# Mutating a minibinder against a nuclear transport factor 2 family protein

The target is a nuclear transport factor 2 family protein from an unclassified Minwuia.

Target sequence: MEFSCAQDRAMTWIEAWNSHDLEAILALYAEDASMASPYIQDLGIDPTGVLTGKTALRGYWARALQRKPNLHFRRQGTFAGADSLVVTYFNEADRLVAEFLRYGTDGLIVQGAAQHSR

Starting binder: GEIIYVQDSKKEAEKALKELAKLLEKAGKNKEFVKGENYAVLKVKKDVLWVSLEGNEIVFTFTNGEEAEKFRKLVEKLAKEVGLKFKYESR

A model of the two together, with the target as the first chain:
Amino acid sequence: MEFSCAQDRAMTWIEAWNSHDLEAILALYAEDASMASPYIQDLGIDPTGVLTGKTALRGYWARALQRKPNLHFRRQGTFAGADSLVVTYFNEADRLVAEFLRYGTDGLIVQGAAQHSR
Amino acid sequence: GEIIYVQDSKKEAEKALKELAKLLEKAGKNKEFVKGENYAVLKVKKDVLWVSLEGNEIVFTFTNGEEAEKFRKLVEKLAKEVGLKFKYESR
Repeated sequence: MEFSCAQDRAMTWIEAWNSHDLEAILALYAEDASMASPYIQDLGIDPTGVLTGKTALRGYWARALQRKPNLHFRRQGTFAGADSLVVTYFNEADRLVAEFLRYGTDGLIVQGAAQHSR
Repeated sequence: GEIIYVQDSKKEAEKALKELAKLLEKAGKNKEFVKGENYAVLKVKKDVLWVSLEGNEIVFTFTNGEEAEKFRKLVEKLAKEVGLKFKYESR
């Protein structure tokens, strides 16, 4: 994708999470989207660290937002791929995270993955 | 909202989650229900009731929308039915 498009999408994603608006976050994702995260694995919710489908994501992210009322992402940078991007940001605990987001042809995220610097 | 029940062991919590997933699916009737190995979620419109196994804890989370009071009552009913121990609410 064009780099300017990746920048716009990365900022939209950051702003959705910083709004704490579950509907705004979910609106960015396809119905069958998957999300991988070390947190999902570490909590024991799923041994693969992956959740699939908007209903599972809605439940998990409702949990995440309630547990982290101070959640705030500060974007560091953006990398553009073919149908994907990586946005790097510092979370509320000052951990650097790289978020991979792959998009379908309709402009919705079909696959997300968080990678922690530590 | 969030309601947490602490069980005596991870094994007891695992057994409880399996029973809760069955009861939650039945209680949801025709509403959308999804489960995995260590979680289950019931969706009514945009509101969800999430339950997960986290160590020896059973963690219920629900959205603060129109279904919130119904979900709270359902959690308390299912917790009694399964015999969950050591309830506490946070937030």

All structures and outcomes here are computed predictions, plausible but untested by experiment.

## The sheet over target T55 and the helix behind it

The first design makes K43T in binder strand 3, where the lysine lies against target T55 and R58. Predicted affinity is much lower than for the starting binder, which remains the working design. Threonine only grazes those residues, probably because it lacks lysine's reach.

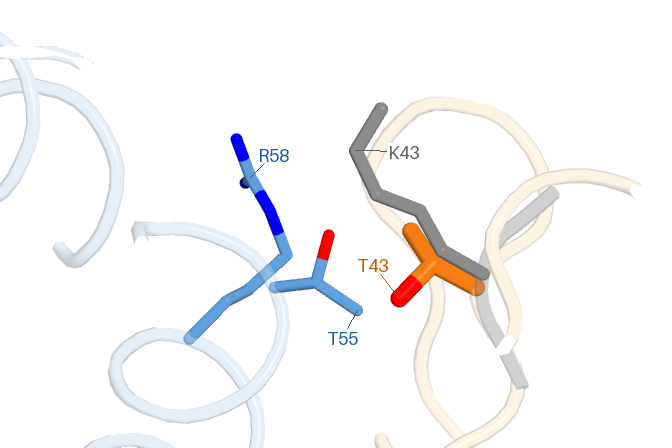
K43T, with the old side chain in gray, the new one in orange, and target T55 and R58 in blue. Each close-up shows one of several predicted models, with close polar atoms joined by dashes; the text counts only contacts that most of the models share.

Next come Y39R, V41T and R91S. Binder Y39 covers target I45, L51 and A56, V41 rests on target T55, and R91 brushes target Q66. Once these are introduced, the modelled interaction weakens sharply. No reliable pose emerges, though arginine seems poorly suited to that nonpolar patch.

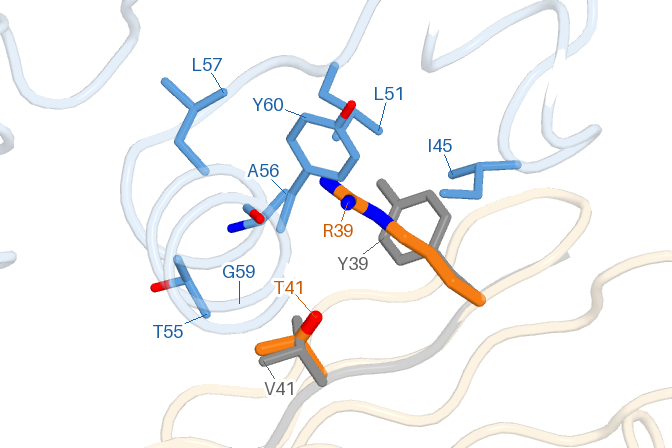
Y39R and V41T overlaid on the earlier pose, near target I45, L51, T55 and A56.

L20V, V41A and F62Y alter a helix position away from the target, the valine on target T55, and a residue whose backbone hydrogen-bonds to target Q66. Carrying them, the binder is predicted to bind better, and this becomes the working design. A41 only skims target T55, Y62 loses the hydrogen bond, and Y39 leaves target A56. However, binder V34 and W50 now meet that alanine, and E2 meets target Q66. A smaller residue 41 may let the sheet settle differently, but no mutation can be credited alone.

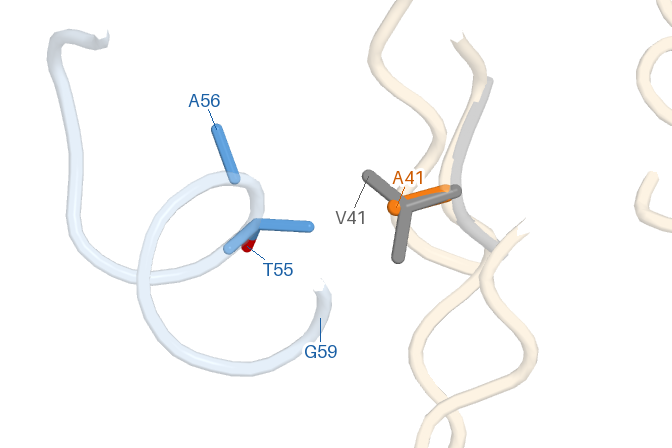
V41A beside target T55, A56 and G59.

L17F changes a helix 1 residue with no lasting target contact. Computed affinity is higher, and the mutation is kept. F17 also stays clear of the target, while binder Y39 regains target A56. The larger ring may act indirectly, through packing within the binder.

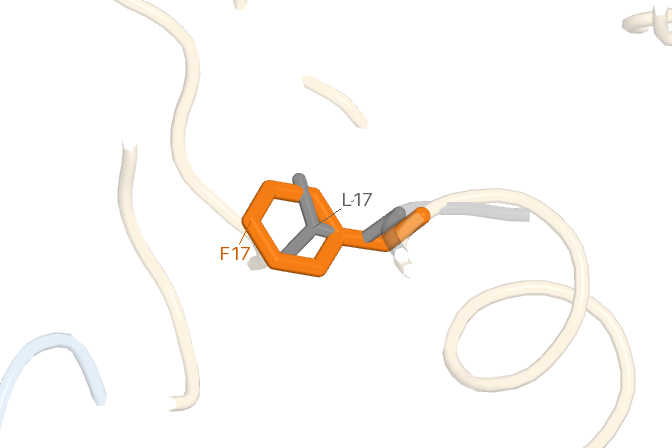
L17F, with no target residue close enough to draw.

E32S, A41H and V59T follow. Binder E32 lies against target T55 and hydrogen-bonds to it, A41 skims it, and V59 grazes target R63 and R67. With these in place, the predicted interaction weakens greatly. The pose is uncertain; a lost hydrogen bond or crowding by histidine could contribute.

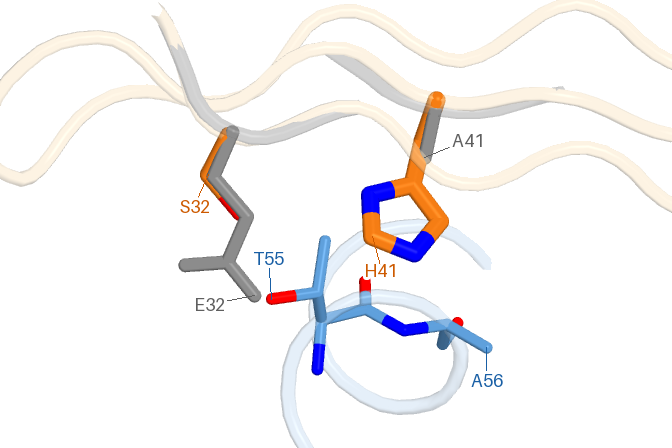
A41H and E32S overlaid on the earlier pose, beside target T55 and A56.

## Along the target helix, from R58 to R67

W50M replaces the strand 4 tryptophan that spans target I45, A56, G59, Y60 and R63. This binder is expected to bind far worse than the working design, and it has no dependable pose. Glycine leaves a hollow on a helix surface, and a broad, rigid indole probably covers the one at target G59 better than a flexible methionine can.

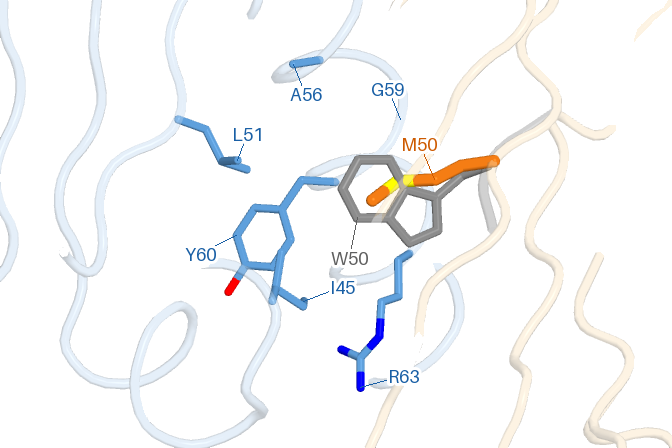
W50M overlaid on the earlier pose, among target I45, A56, G59, Y60 and R63.

E2I, K46D and T61V come together. Binder E2 forms a salt bridge with target R67, K46 touches target E23 and bonds through its backbone to target R58, and T61 contacts target A62, R63 and Q66. Predicted affinity is much lower. Without a trustworthy pose, I can only suspect the missing salt bridge and an aspartate placed near the acidic target E23.

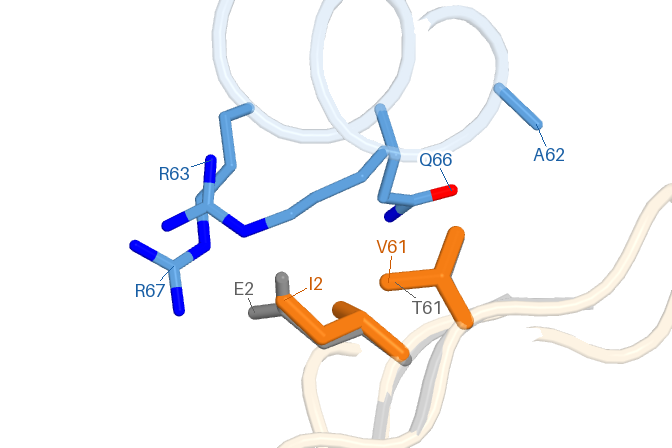
T61V and E2I overlaid on the earlier pose, with target A62, R63, Q66 and R67.

I4V trims a side chain that grazes target R67, while E14K and E76K reverse charges on the binder's helices, outside the interface. Once they are introduced, the modelled interaction strengthens, and all three join the working design. V4 still grazes target R67 and neither lysine makes steady contact, so the contacts do not explain the gain.

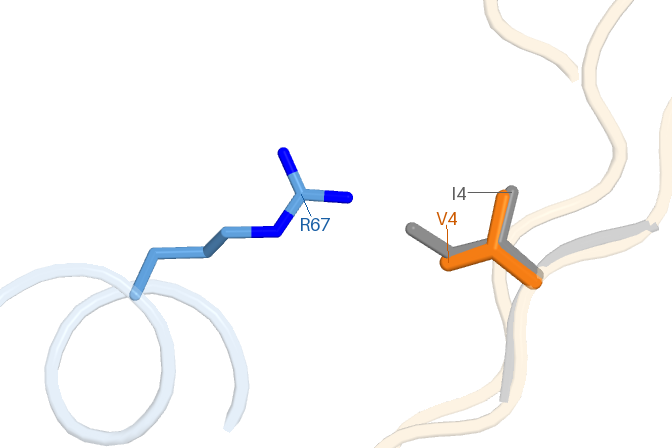
I4V beside target R67.

V48D, W50F and R91L change the valine on target R58 and G59, the central tryptophan, and the terminal residue, whose backbone now bonds to target Q66. Carrying them, the binder is predicted to bind far worse. D48 gains a salt bridge to target R58 but leaves G59, and F50 reaches only target G59 and Y60. L91 loses the hydrogen bond, and binder K46 lets go of target E23 and R58. The new ion pair apparently cannot repay these losses.

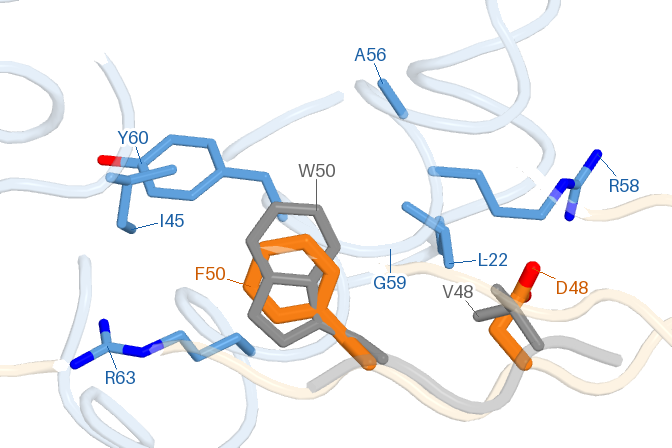
W50F and V48D near target I45, R58, G59, Y60 and R63.

The next design has V4K, E32I and L53S. Binder V4 sits by target R67, E32 bonds to target T55, and L53 brushes target L43, G44 and I45. Computed affinity is far lower. K4 puts positive charge beside target R67, I32 touches target T55 without a hydrogen bond, S53 remains marginal, and W50 loses target A56. Repulsion and the missing bond are both plausible causes.

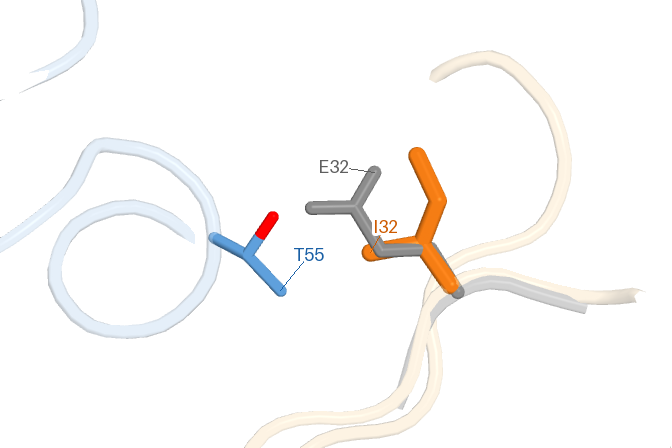
E32I beside target T55.

## The nonpolar patch around target I45

V4T, Y39R and S52A alter the valine near target R67, the tyrosine on the patch, and a serine against target I45. With them, the predicted interaction weakens severely, leaving no reliable pose. Y39R has now appeared in two weakened designs, though never alone.

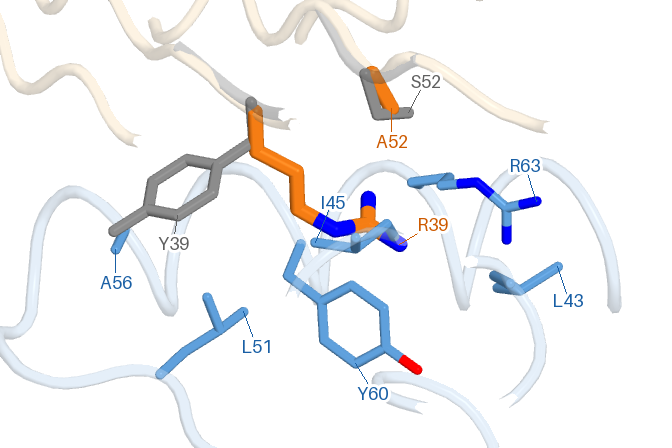
Y39R and S52A overlaid on the earlier pose, near target I45, L51 and A56.

Y39K, K43Y and E54M replace that tyrosine, the lysine on target T55 and R58, and a glutamate paired with target R63. This binder is expected to bind much worse. Its placement is uncertain, but charge on the nonpolar patch and the loss of a salt bridge could both be costly.

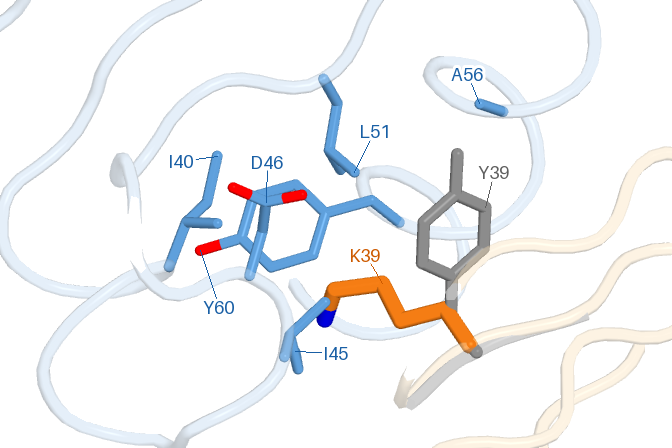
Y39K overlaid on the earlier pose, near target I45, D46, L51 and A56.

E2Y, Y39E and R91Q change the partner of target R67, the same tyrosine, and the residue bonded to target Q66. Predicted affinity is far lower, again without a dependable pose. Position 39 seems to disfavor either charge, although the accompanying mutations cloud each comparison.

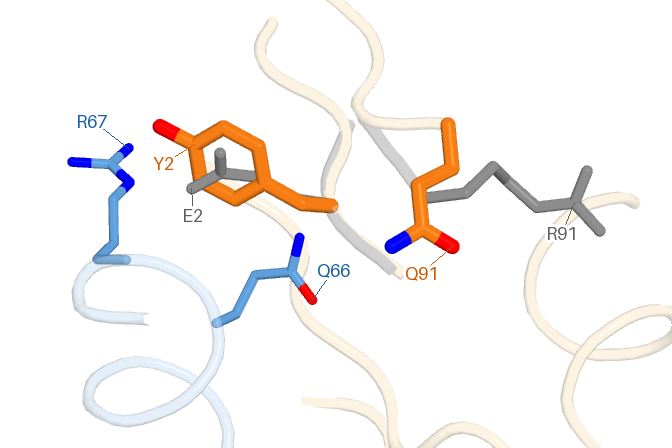
E2Y and R91Q overlaid on the earlier pose, beside target Q66 and R67.

V34M, W50Q and S52E alter the valine on target T55 and A56, the tryptophan, and the serine on target I45. Once they are in, the modelled interaction weakens greatly. The pose is unresolved, but glutamine probably cannot replace the indole's surface, and glutamate is an awkward neighbor for isoleucine.

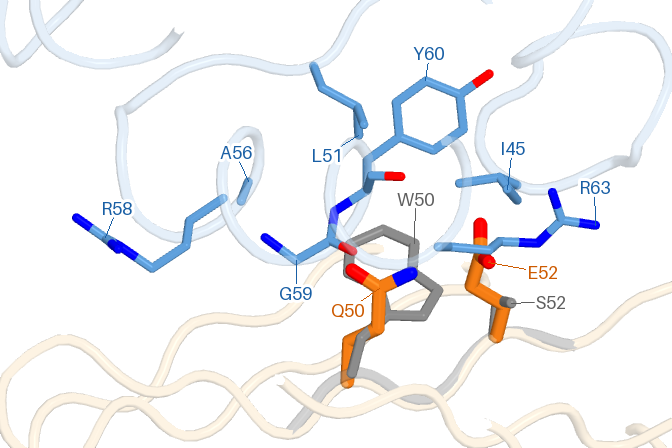
W50Q and S52E overlaid on the earlier pose, near target I45, G59, Y60 and R63.

## The rims at target R67 and G44

E2D, E32L and S90Y change the glutamates on target R67 and T55, and a serine grazing target Q66. Carrying them, the binder is predicted to bind far worse. D2 keeps the salt bridge but not the packing, L32 scarcely reaches target T55, and Y90 leans on target R67. Binder W50 and T61 lose target R63 and Q66, respectively. These scattered losses probably outweigh the tyrosine's new contact.

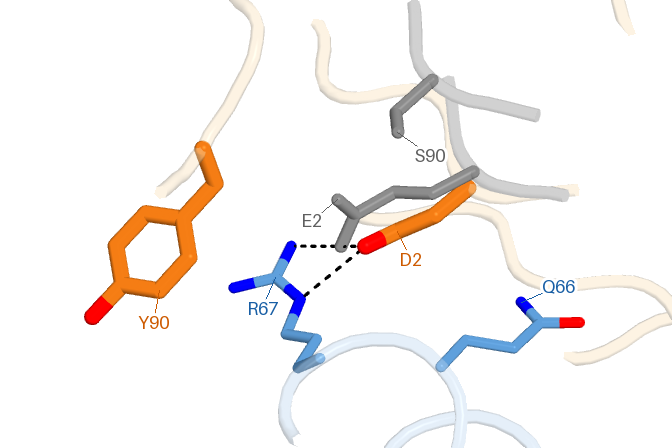
E2D and S90Y beside target Q66 and R67.

V4E, N38E and L53F follow. Binder V4 grazes target R67, L53 brushes target L43 to I45, and N38 bonds to the backbone of target G44 while resting on I45. Computed affinity is much lower. E4 gains a salt bridge to target R67, but E38 packs without the hydrogen bond and F53 brushes only target L43. Binder S52 and T61 also lose target I45 and A62, respectively. Unlike asparagine, glutamate cannot donate a hydrogen bond, which may be part of the cost.

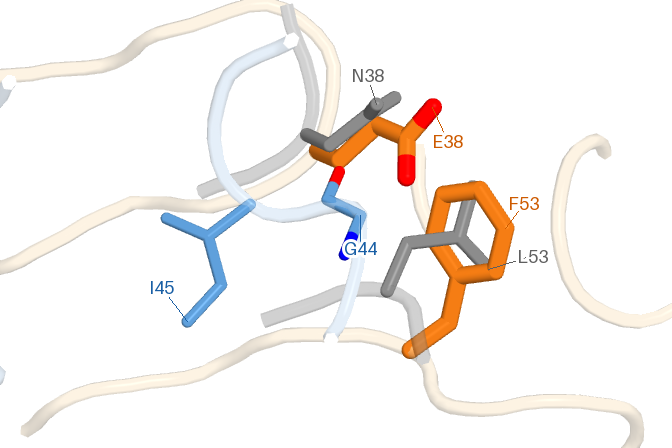
N38E and L53F beside target G44 and I45.

## The whole interface

The best design carries I4V, E14K, L17F, L20V, V41A, F62Y and E76K. It is predicted to bind far better than the start, with a confidently modelled interface.

Final binder: GEIVYVQDSKKEAKKAFKEVAKLLEKAGKNKEFVKGENYAALKVKKDVLWVSLEGNEIVFTYTNGEEAEKFRKLVKKLAKEVGLKFKYESR

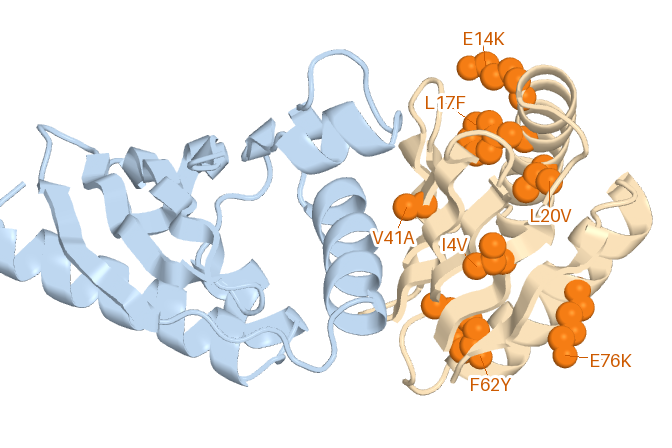
The final complex, with the target pale blue, the binder pale orange and the mutated side chains as orange spheres.

The predictions favor a binder sheet laid across the target helix from T55 to R67. At its center they favor tryptophan at 50 over target G59, a compact nonpolar residue at 48, and an uncharged aromatic at 39 on target I45, L51 and A56. Position 43 appears to need lysine's reach, while 41 can be small. Among these, only W50 and K43 are tested by single mutations.

Around that center, the favored binder keeps its polar partners: E2 and E54 for target R67 and R63, E32 for target T55, N38 for the backbone of target G44, and T61 against target A62, R63 and Q66.

The predictions argue against shrinking W50, putting charge on the nonpolar patch, placing like charges together, or trading existing packing and hydrogen bonds for a new salt bridge. The predicted gains all come from designs that keep these side chains and change residues beside or behind them.